Engineer: The target is a type II toxin-antitoxin system YafQ family toxin from Actinomycetota: MLLPEYTPAFARDIKKLQKKRVNLEHLKSVTELILENSPDSMEELRRRHRMHTLKGNWAGAKECHVANAGDWLLIWRTSKTHAYFLRTGTHDDLF

The starting nanobody, numbered sequentially like the target, is: EVQLVESGGGLVQAGGSLRLFCAASGFTISDYMMAWLRQAPGKRREWVALIQTSGSTAYADSVKDRFTISRDNAKNTVSLQMNSLKPEDTAIYFCARYKDFEIDLWGQGTQVTVSS

The two are predicted to dock like this:
């Protein structure tokens, strides 16, 4: 299991979602899978959340879909010990 | 009113053990991700241990296999069992609650001093 780091950019994205009264339970569940960092949690992220590795400016970062419907993405990177939560929001907000 | 109160700190000899307790009031502790952090003199506050709502745990490399975080839902407490203590473990230890992806509640801290 990994220790979390919630970056300032991620915190700003969370405040935006809160102002829109978005239910954060899906995001909470996905972040818990990332922190767990087990073979089973990674398989769930791949299958249910379409997790993949980003390239270019996001070198080595991962992206997934937070919910089955809608345009809600989560971007993070990991080290051996930590998960760094970078951004969350719509595709247009992040790219 | 919500609060966290740490207890169980003190002076212990190197190689010894100590158990810290964190009592929560005003909220149900099992609904939140909970953590222990520490701050040594002249250093930044650092992670020690984390427990998710699921009960899964993580540890800093420096304390792995020596410290154990646990939760008692009936008593609404989080504890930190600290074994094989070293002088480097000397610090103020803080209990913290995560809400909405940030620490929104800190305890006052409890001092742990490990003599050589």
């Amino acid at each position: 299991m990994l220790l979390p780091e919630y970056t300032p950019a991620f915190a700003r994205d969370i405040k935006k979602l809160q102002k829109k009264r978005v239910n954060l339970e899906h995001l909470k569940s996905v972040t818990e899978l990332i922190l767990e960092n087990s073979p089973d949690s990674m398989e769930e992220l791949r299958r249910r959340h379409r997790m993949h590795t980003l390239k270019g400016n996001w070198a080595g970062a991962k992206e997934c879909h937070v919910a089955n419907a809608g345009d809600w993405l989560l971007i993070w990177r990991t080290s051996k010990t930590h998960a760094y939560f970078l951004r969350t929001g719509t595709h247009d907000d992040l790219f | 009113e919500v609060q966290l109160v740490e207890s169980g700190g003190g002076l212990v000899q190197a190689g010894g053990s100590l158990r810290l307790f964190c009592a929560a009031s005003g909220f149900t502790i099992s609904d939140y991700m909970m953590a222990w952090l520490r701050q040594a003199p002249g250093k930044r506050r650092e992670w020690v241990a984390l427990i998710q709502t699921s009960g899964s745990t993580a540890y800093a490399d420096s304390v792995k296999d020596r410290f154990t975080i646990s939760r008692d839902n009936a008593k609404n407490t989080v504890s930190l069992q600290m074994n094989s203590l070293k002088p480097e473990d000397t610090a103020i230890y803080f209990c913290a609650r995560y809400k909405d992806f940030e620490i929104d509640l800190w305890g006052q801290g409890t001092q742990v001093t490990v003599s050589s």

Analyst: All structures and binding changes discussed here are computed predictions, not experimental observations.

Engineer: What does Thr57→Ser + Tyr98→Arg do to the nanobody?

Analyst: It is predicted to be deleterious. In the starting design, CDR3's Tyr98 rests against target Tyr6, and CDR2's Thr57 grazes target Met1. The variant has no reliable pose, so neither mutation can be singled out. We keep the starting design.

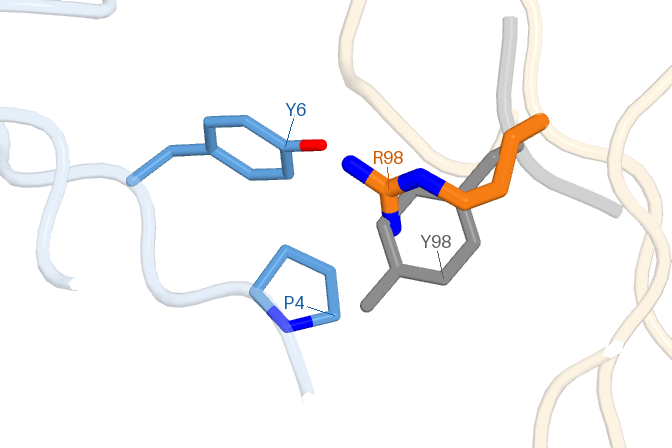
Tyr98→Arg near target Pro4 and Tyr6, with the old side chain gray, the new one orange and target residues blue. Here and below, any dashes link polar atoms that lie close in one sampled model; the text counts only contacts that most of the models share.

Engineer: And Phe101→Gly + Glu102→Asp, in CDR3?

Analyst: Predicted affinity decreases. Phe101 nestles among target Tyr6, Phe10, Ile14, Leu27, Lys28 and Thr31, while Glu102 only brushes Tyr6. No convincing complex emerges. Glycine would leave that largely hydrophobic pocket empty, the likelier cause.

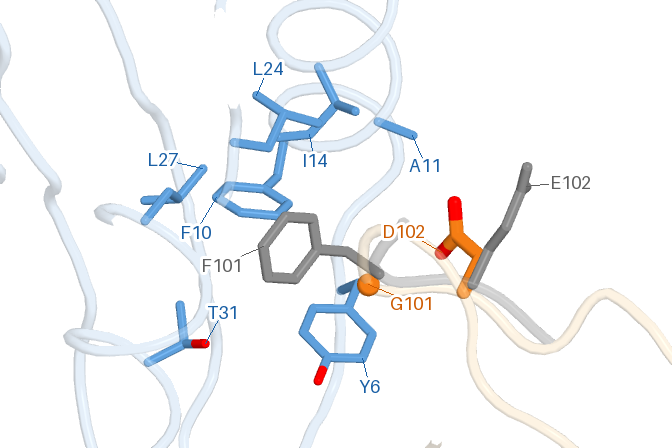
Phe101→Gly + Glu102→Asp, overlaid on the earlier pose, near target Tyr6, Phe10, Ile14 and Leu27.

Engineer: What about Ala58→Asp alone?

Analyst: That is predicted to be deleterious. Ala58, in CDR2, lies against target Met1 and Leu3. The variant's placement is uncertain, but a carboxylate probably suits those greasy side chains poorly.

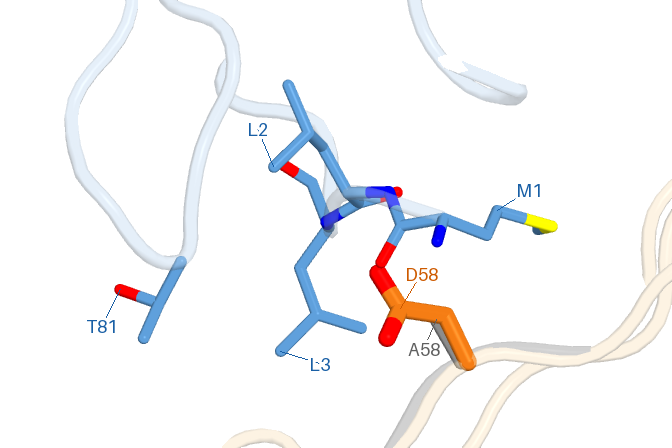
Ala58→Asp, overlaid on the earlier pose, near target Met1 and Leu3.

Engineer: How does Leu50→Val fare, also in CDR2?

Analyst: It is predicted to be roughly neutral. Leucine touches target Met1, Leu3 and Pro4, and the shorter valine keeps Met1 and Leu3. Binder Gln52 and Thr53 also lose their contacts with target Glu32. The starting design remains the running best.

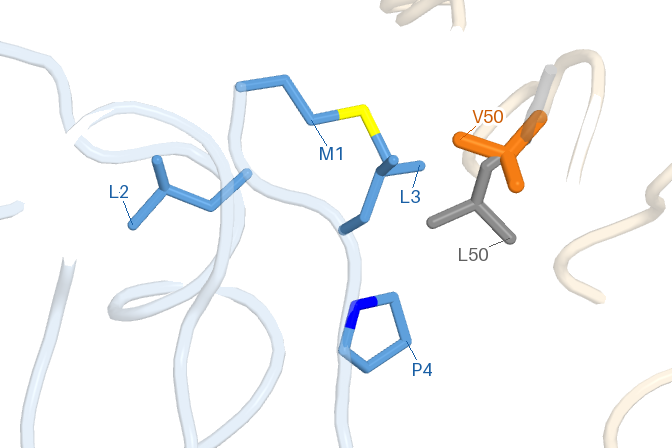
Leu50→Val beside target Met1, Leu3 and Pro4.

Engineer: What comes of Thr53→Ser + Ala58→Gly + Phe101→Tyr + Glu102→Phe?

Analyst: Predicted affinity increases, making this the running best. Tyr101 retains most of phenylalanine's packing and adds hydrogen bonds to target Thr31 and the backbone of Leu27 and Lys28. Phe102 covers target Ala11, Ile14 and Lys15, helix surface that glutamate left unused. Meanwhile, Ser53 loses threonine's hydrogen bond to target Glu32, and Gly58 only skims Met1 and Leu3. The CDR3 pair plausibly drives the gain, though no mutation is isolated.

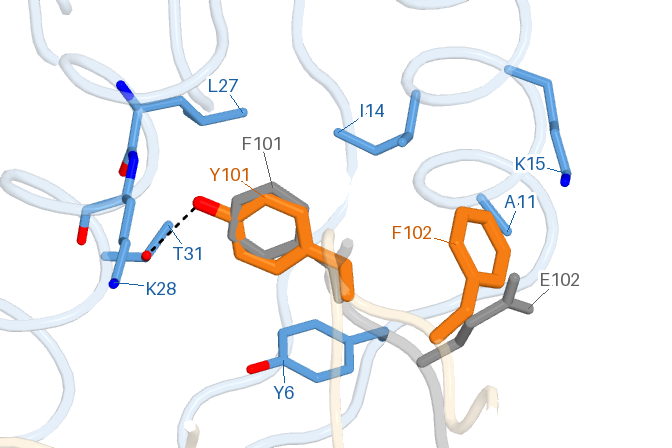
Phe101→Tyr + Glu102→Phe among target Ala11, Ile14, Lys15, Leu27, Lys28 and Thr31.

Engineer: From there, Gln52→Pro + Ser56→Thr + Thr57→Trp + Tyr59→Ser?

Analyst: The set is predicted to be deleterious. Gln52 lies against target Met1, Glu32 and Leu35, and Ser56 hydrogen-bonds to Glu36; binder residues 57 and 59 make only glancing contact. No dependable pose results. Proline might distort CDR2, but the cause is unresolved.

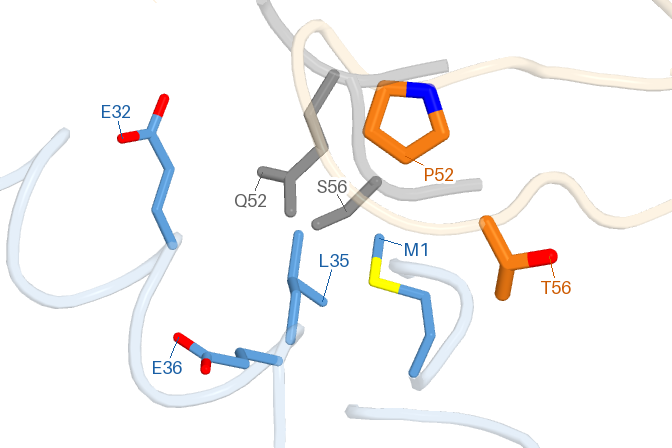
Gln52→Pro + Ser56→Thr near target Met1, Glu32, Leu35 and Glu36.

Engineer: What happens with Tyr101→Ile?

Analyst: Predicted affinity decreases sharply, and the complex becomes uncertain. Isoleucine is hydrophobic but lacks tyrosine's flat ring, reach and hydroxyl. This suggests that the pocket around target Phe10, Ile14 and Leu27 needs more than a greasy side chain.

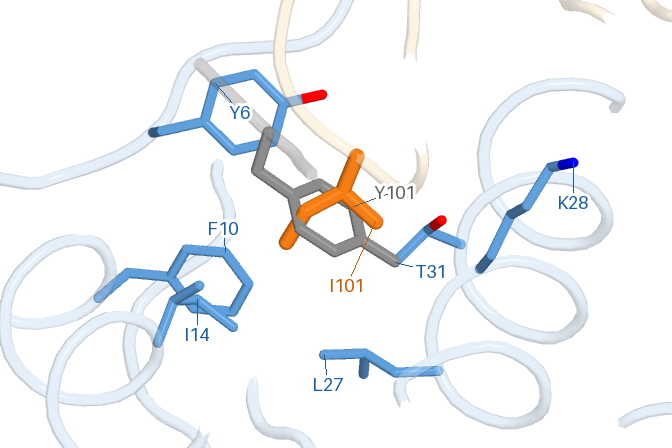
Tyr101→Ile amid target Tyr6, Phe10, Ile14, Leu27 and Thr31.

Engineer: And Leu50→Phe + Ser56→His?

Analyst: Together they are predicted to be strongly deleterious, with no trustworthy pose. Phenylalanine may crowd the target's N-terminal residues where leucine fits, and histidine may disrupt serine's hydrogen bond to target Glu36. Either could be responsible.

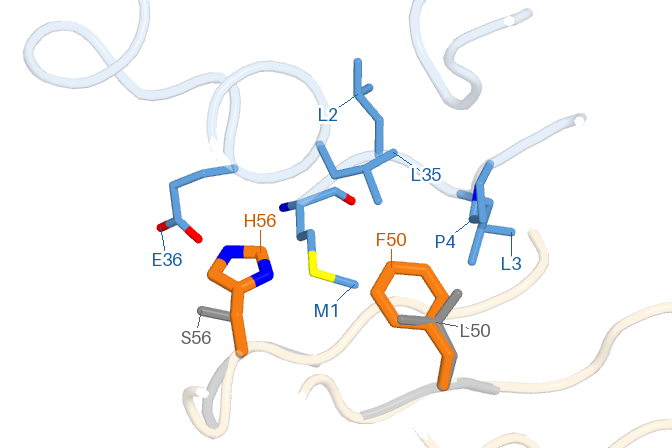
Leu50→Phe + Ser56→His, overlaid on the earlier pose, near target Met1, Leu3, Pro4 and Glu36.

Engineer: How about Ser53→Pro + Gly58→Ser + Tyr59→Trp + Tyr101→Val?

Analyst: Predicted affinity decreases greatly, and the binder finds no clear placement. The three replaced CDR2 residues touch the target only lightly. Valine shares isoleucine's shortcomings at 101, so losing tyrosine's packing and hydrogen bonds could be explanation enough.

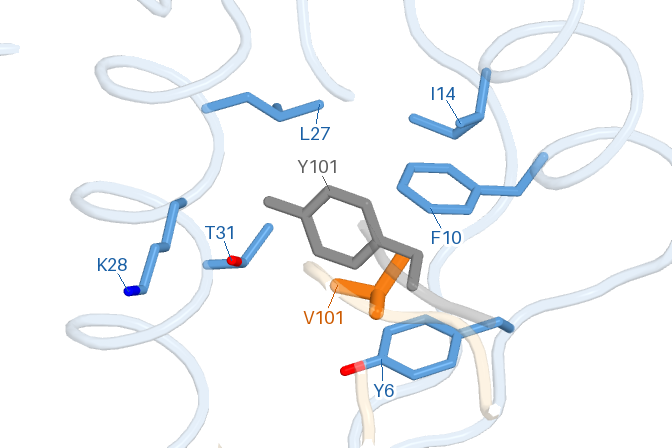
Tyr101→Val, overlaid on the earlier pose, near target Phe10, Ile14, Leu27 and Thr31.

Engineer: What does Tyr98→Ile do?

Analyst: It is predicted to be beneficial and joins the running best. Tyr98 leans on target Tyr6, whereas isoleucine makes no persistent target contact. The contacts don't explain the gain, though an effect on CDR3's shape is possible.

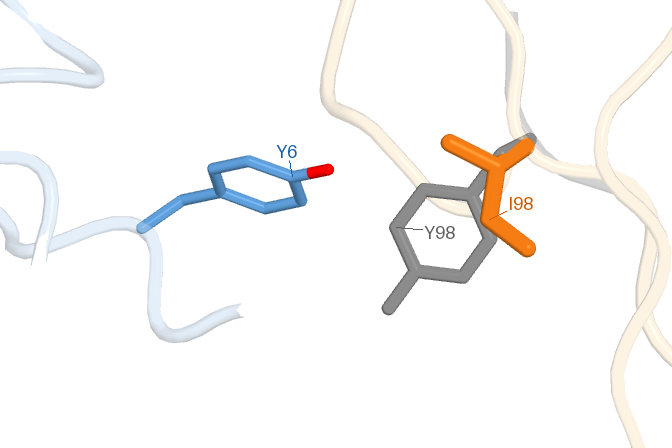
Tyr98→Ile near target Tyr6.

Engineer: Then Leu50→Lys + Gly58→Val + Tyr59→Arg + Phe102→Trp?

Analyst: That is predicted to be severely deleterious, leaving no credible pose. Lysine would bring charge to the hydrophobic patch at target Met1, Leu3 and Pro4, while valine and arginine alter its edge. Tryptophan may fit target Ala11, Ile14 and Lys15 less well than phenylalanine. These effects can't be separated.

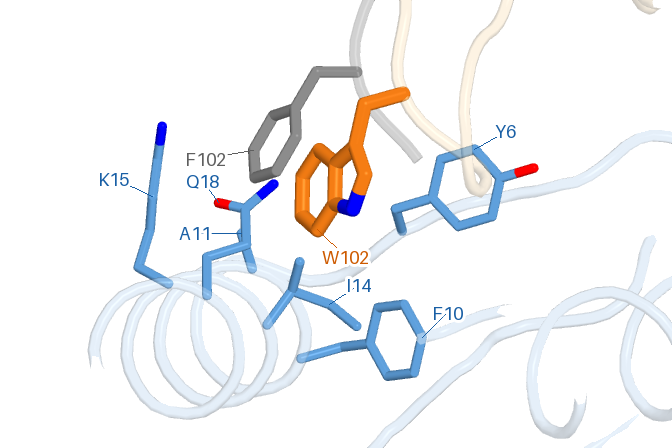
Phe102→Trp, overlaid on the earlier pose, near target Ala11, Ile14 and Lys15.

Engineer: What about Gln52→Ile + Tyr59→Val?

Analyst: Predicted affinity increases, and both are carried forward. Ile52 touches target Met1 and Glu32, as glutamine does in the preceding running best, and Val59, like tyrosine, just brushes Leu3. Binder Asp31 gains a backbone hydrogen bond to target Lys28, while framework Trp47 loses contact with Pro4. Isoleucine may suit methionine better than a polar amide does, but the credit belongs to the pair.

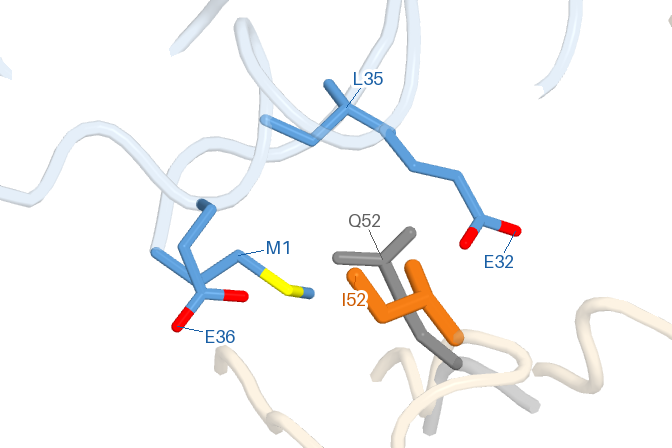
Gln52→Ile beside target Met1 and Glu32.

Engineer: And Leu50→Arg + Ile52→Val?

Analyst: Predicted affinity decreases steeply. Arg50 hydrogen-bonds to the backbone of target Leu2 and Leu35 and still touches Leu3, but gives up Met1 and Pro4. Val52 keeps Glu32 and also loses Met1. Binder Met33 and Trp47 pick up Pro4. The new contacts apparently cannot repay uncovering Met1 and bringing a charge into this patch.

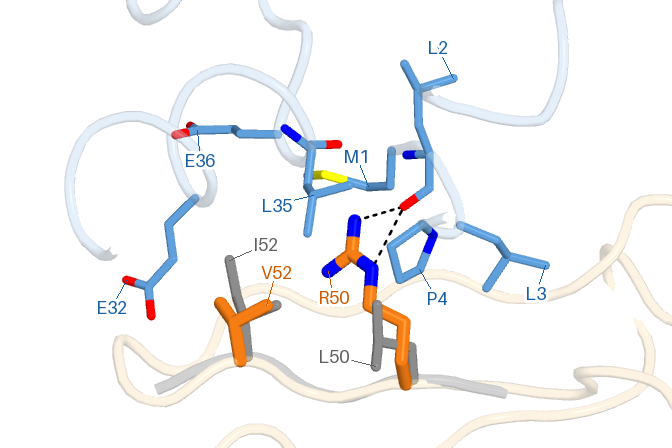
Leu50→Arg + Ile52→Val near target Met1, Leu2, Leu3, Pro4, Glu32 and Leu35.

Engineer: What does Leu50→Val do on the current running best?

Analyst: Here it is predicted to be beneficial, and it is kept. Valine touches target Met1, Leu3 and Pro4, just as leucine does, so contacts alone don't account for the gain. Since the same mutation is neutral in the starting design, its value seems to depend on its surroundings, perhaps the neighboring Ile52 and Gly58.

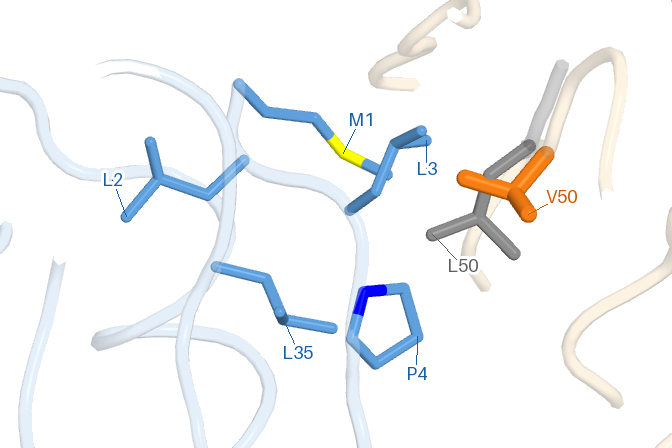
Leu50→Val against target Met1, Leu3 and Pro4.

Engineer: And Val50→Thr?

Analyst: It is predicted to be deleterious. Threonine keeps target Met1 but loses Leu3 and Pro4, although binder Asp61 gains contact with target Thr81. Threonine is nearly valine's shape, with a hydroxyl replacing a methyl, so polarity is the likely problem.

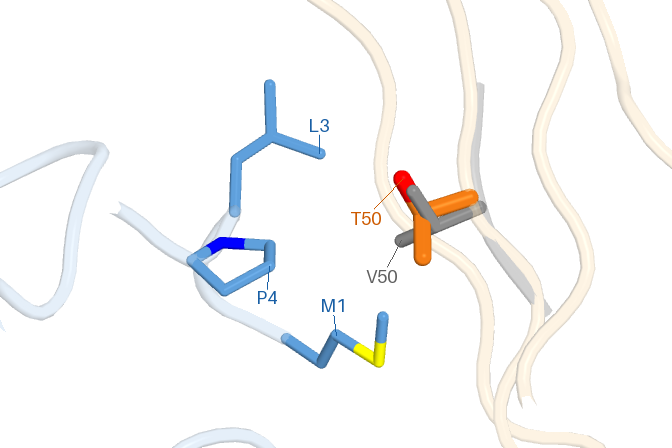
Val50→Thr beside target Met1, Leu3 and Pro4.

Engineer: What about Ile52→Val + Ser53→Gly + Gly58→Ala + Tyr101→Arg?

Analyst: Predicted affinity decreases dramatically, with no reliable pose. Arginine would put a charge in tyrosine's largely hydrophobic pocket. Glycine removes the hydroxyl of Ser53, which by now hydrogen-bonds to target Lys28 and Glu32. The changes at 52 and 58, both near target Met1, may also contribute.

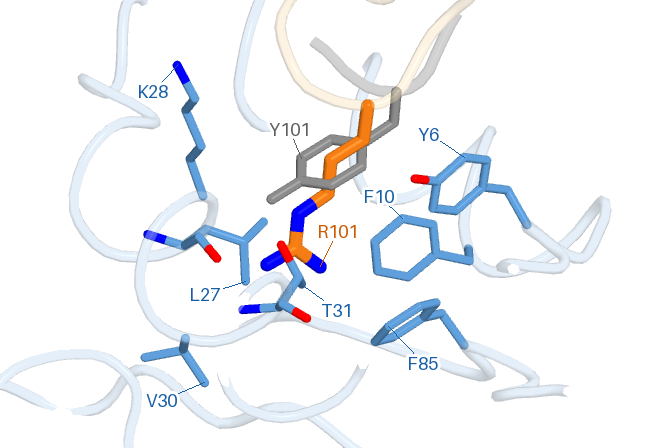
Tyr101→Arg, overlaid on the earlier pose, near target Tyr6, Phe10, Leu27 and Thr31.

Engineer: Which design is best overall?

Analyst: The one carrying Leu50→Val + Gln52→Ile + Thr53→Ser + Ala58→Gly + Tyr59→Val + Tyr98→Ile + Phe101→Tyr + Glu102→Phe. It is predicted to bind far better than the start, with a confidently modelled interface: EVQLVESGGGLVQAGGSLRLFCAASGFTISDYMMAWLRQAPGKRREWVAVIISSGSTGVADSVKDRFTISRDNAKNTVSLQMNSLKPEDTAIYFCARIKDYFIDLWGQGTQVTVSS

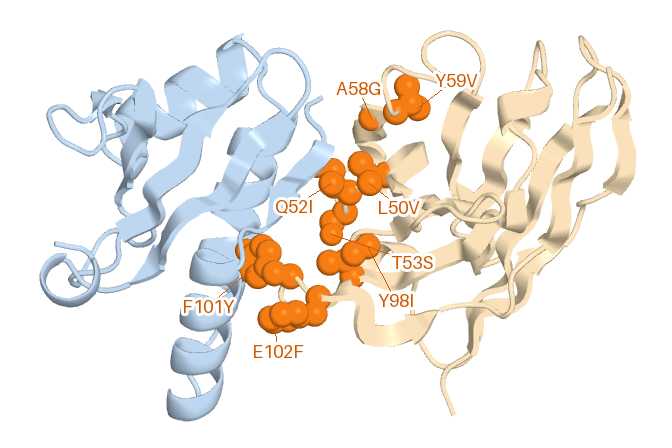
The whole final complex, with the target pale blue, the binder pale orange and side chains differing from the start as orange spheres.

Engineer: So what does this target want from a binder?

Analyst: The predictions favor two aromatics in CDR3. Tyrosine at 101 fills the pocket formed by target Tyr6, Phe10, Ile14, Leu27 and Thr31 while making hydrogen bonds, and phenylalanine at 102 covers Ala11, Ile14 and Lys15. In CDR2, they favor aliphatic side chains, Val50 and Ile52, over the patch of target Met1, Leu3 and Pro4, with a tiny residue at 58.

Polar contacts surround these anchors: binder Ser53 with target Lys28 and Glu32, Ser56 with Glu36, Asp100 with Gln18, and the Asp31 backbone with Lys28.

The predictions argue against polarity at 50, aspartate at 58 and losing the aromatic ring at 101. Bulk or charge at 50 also looks unfavorable, though that evidence comes only from combined mutations.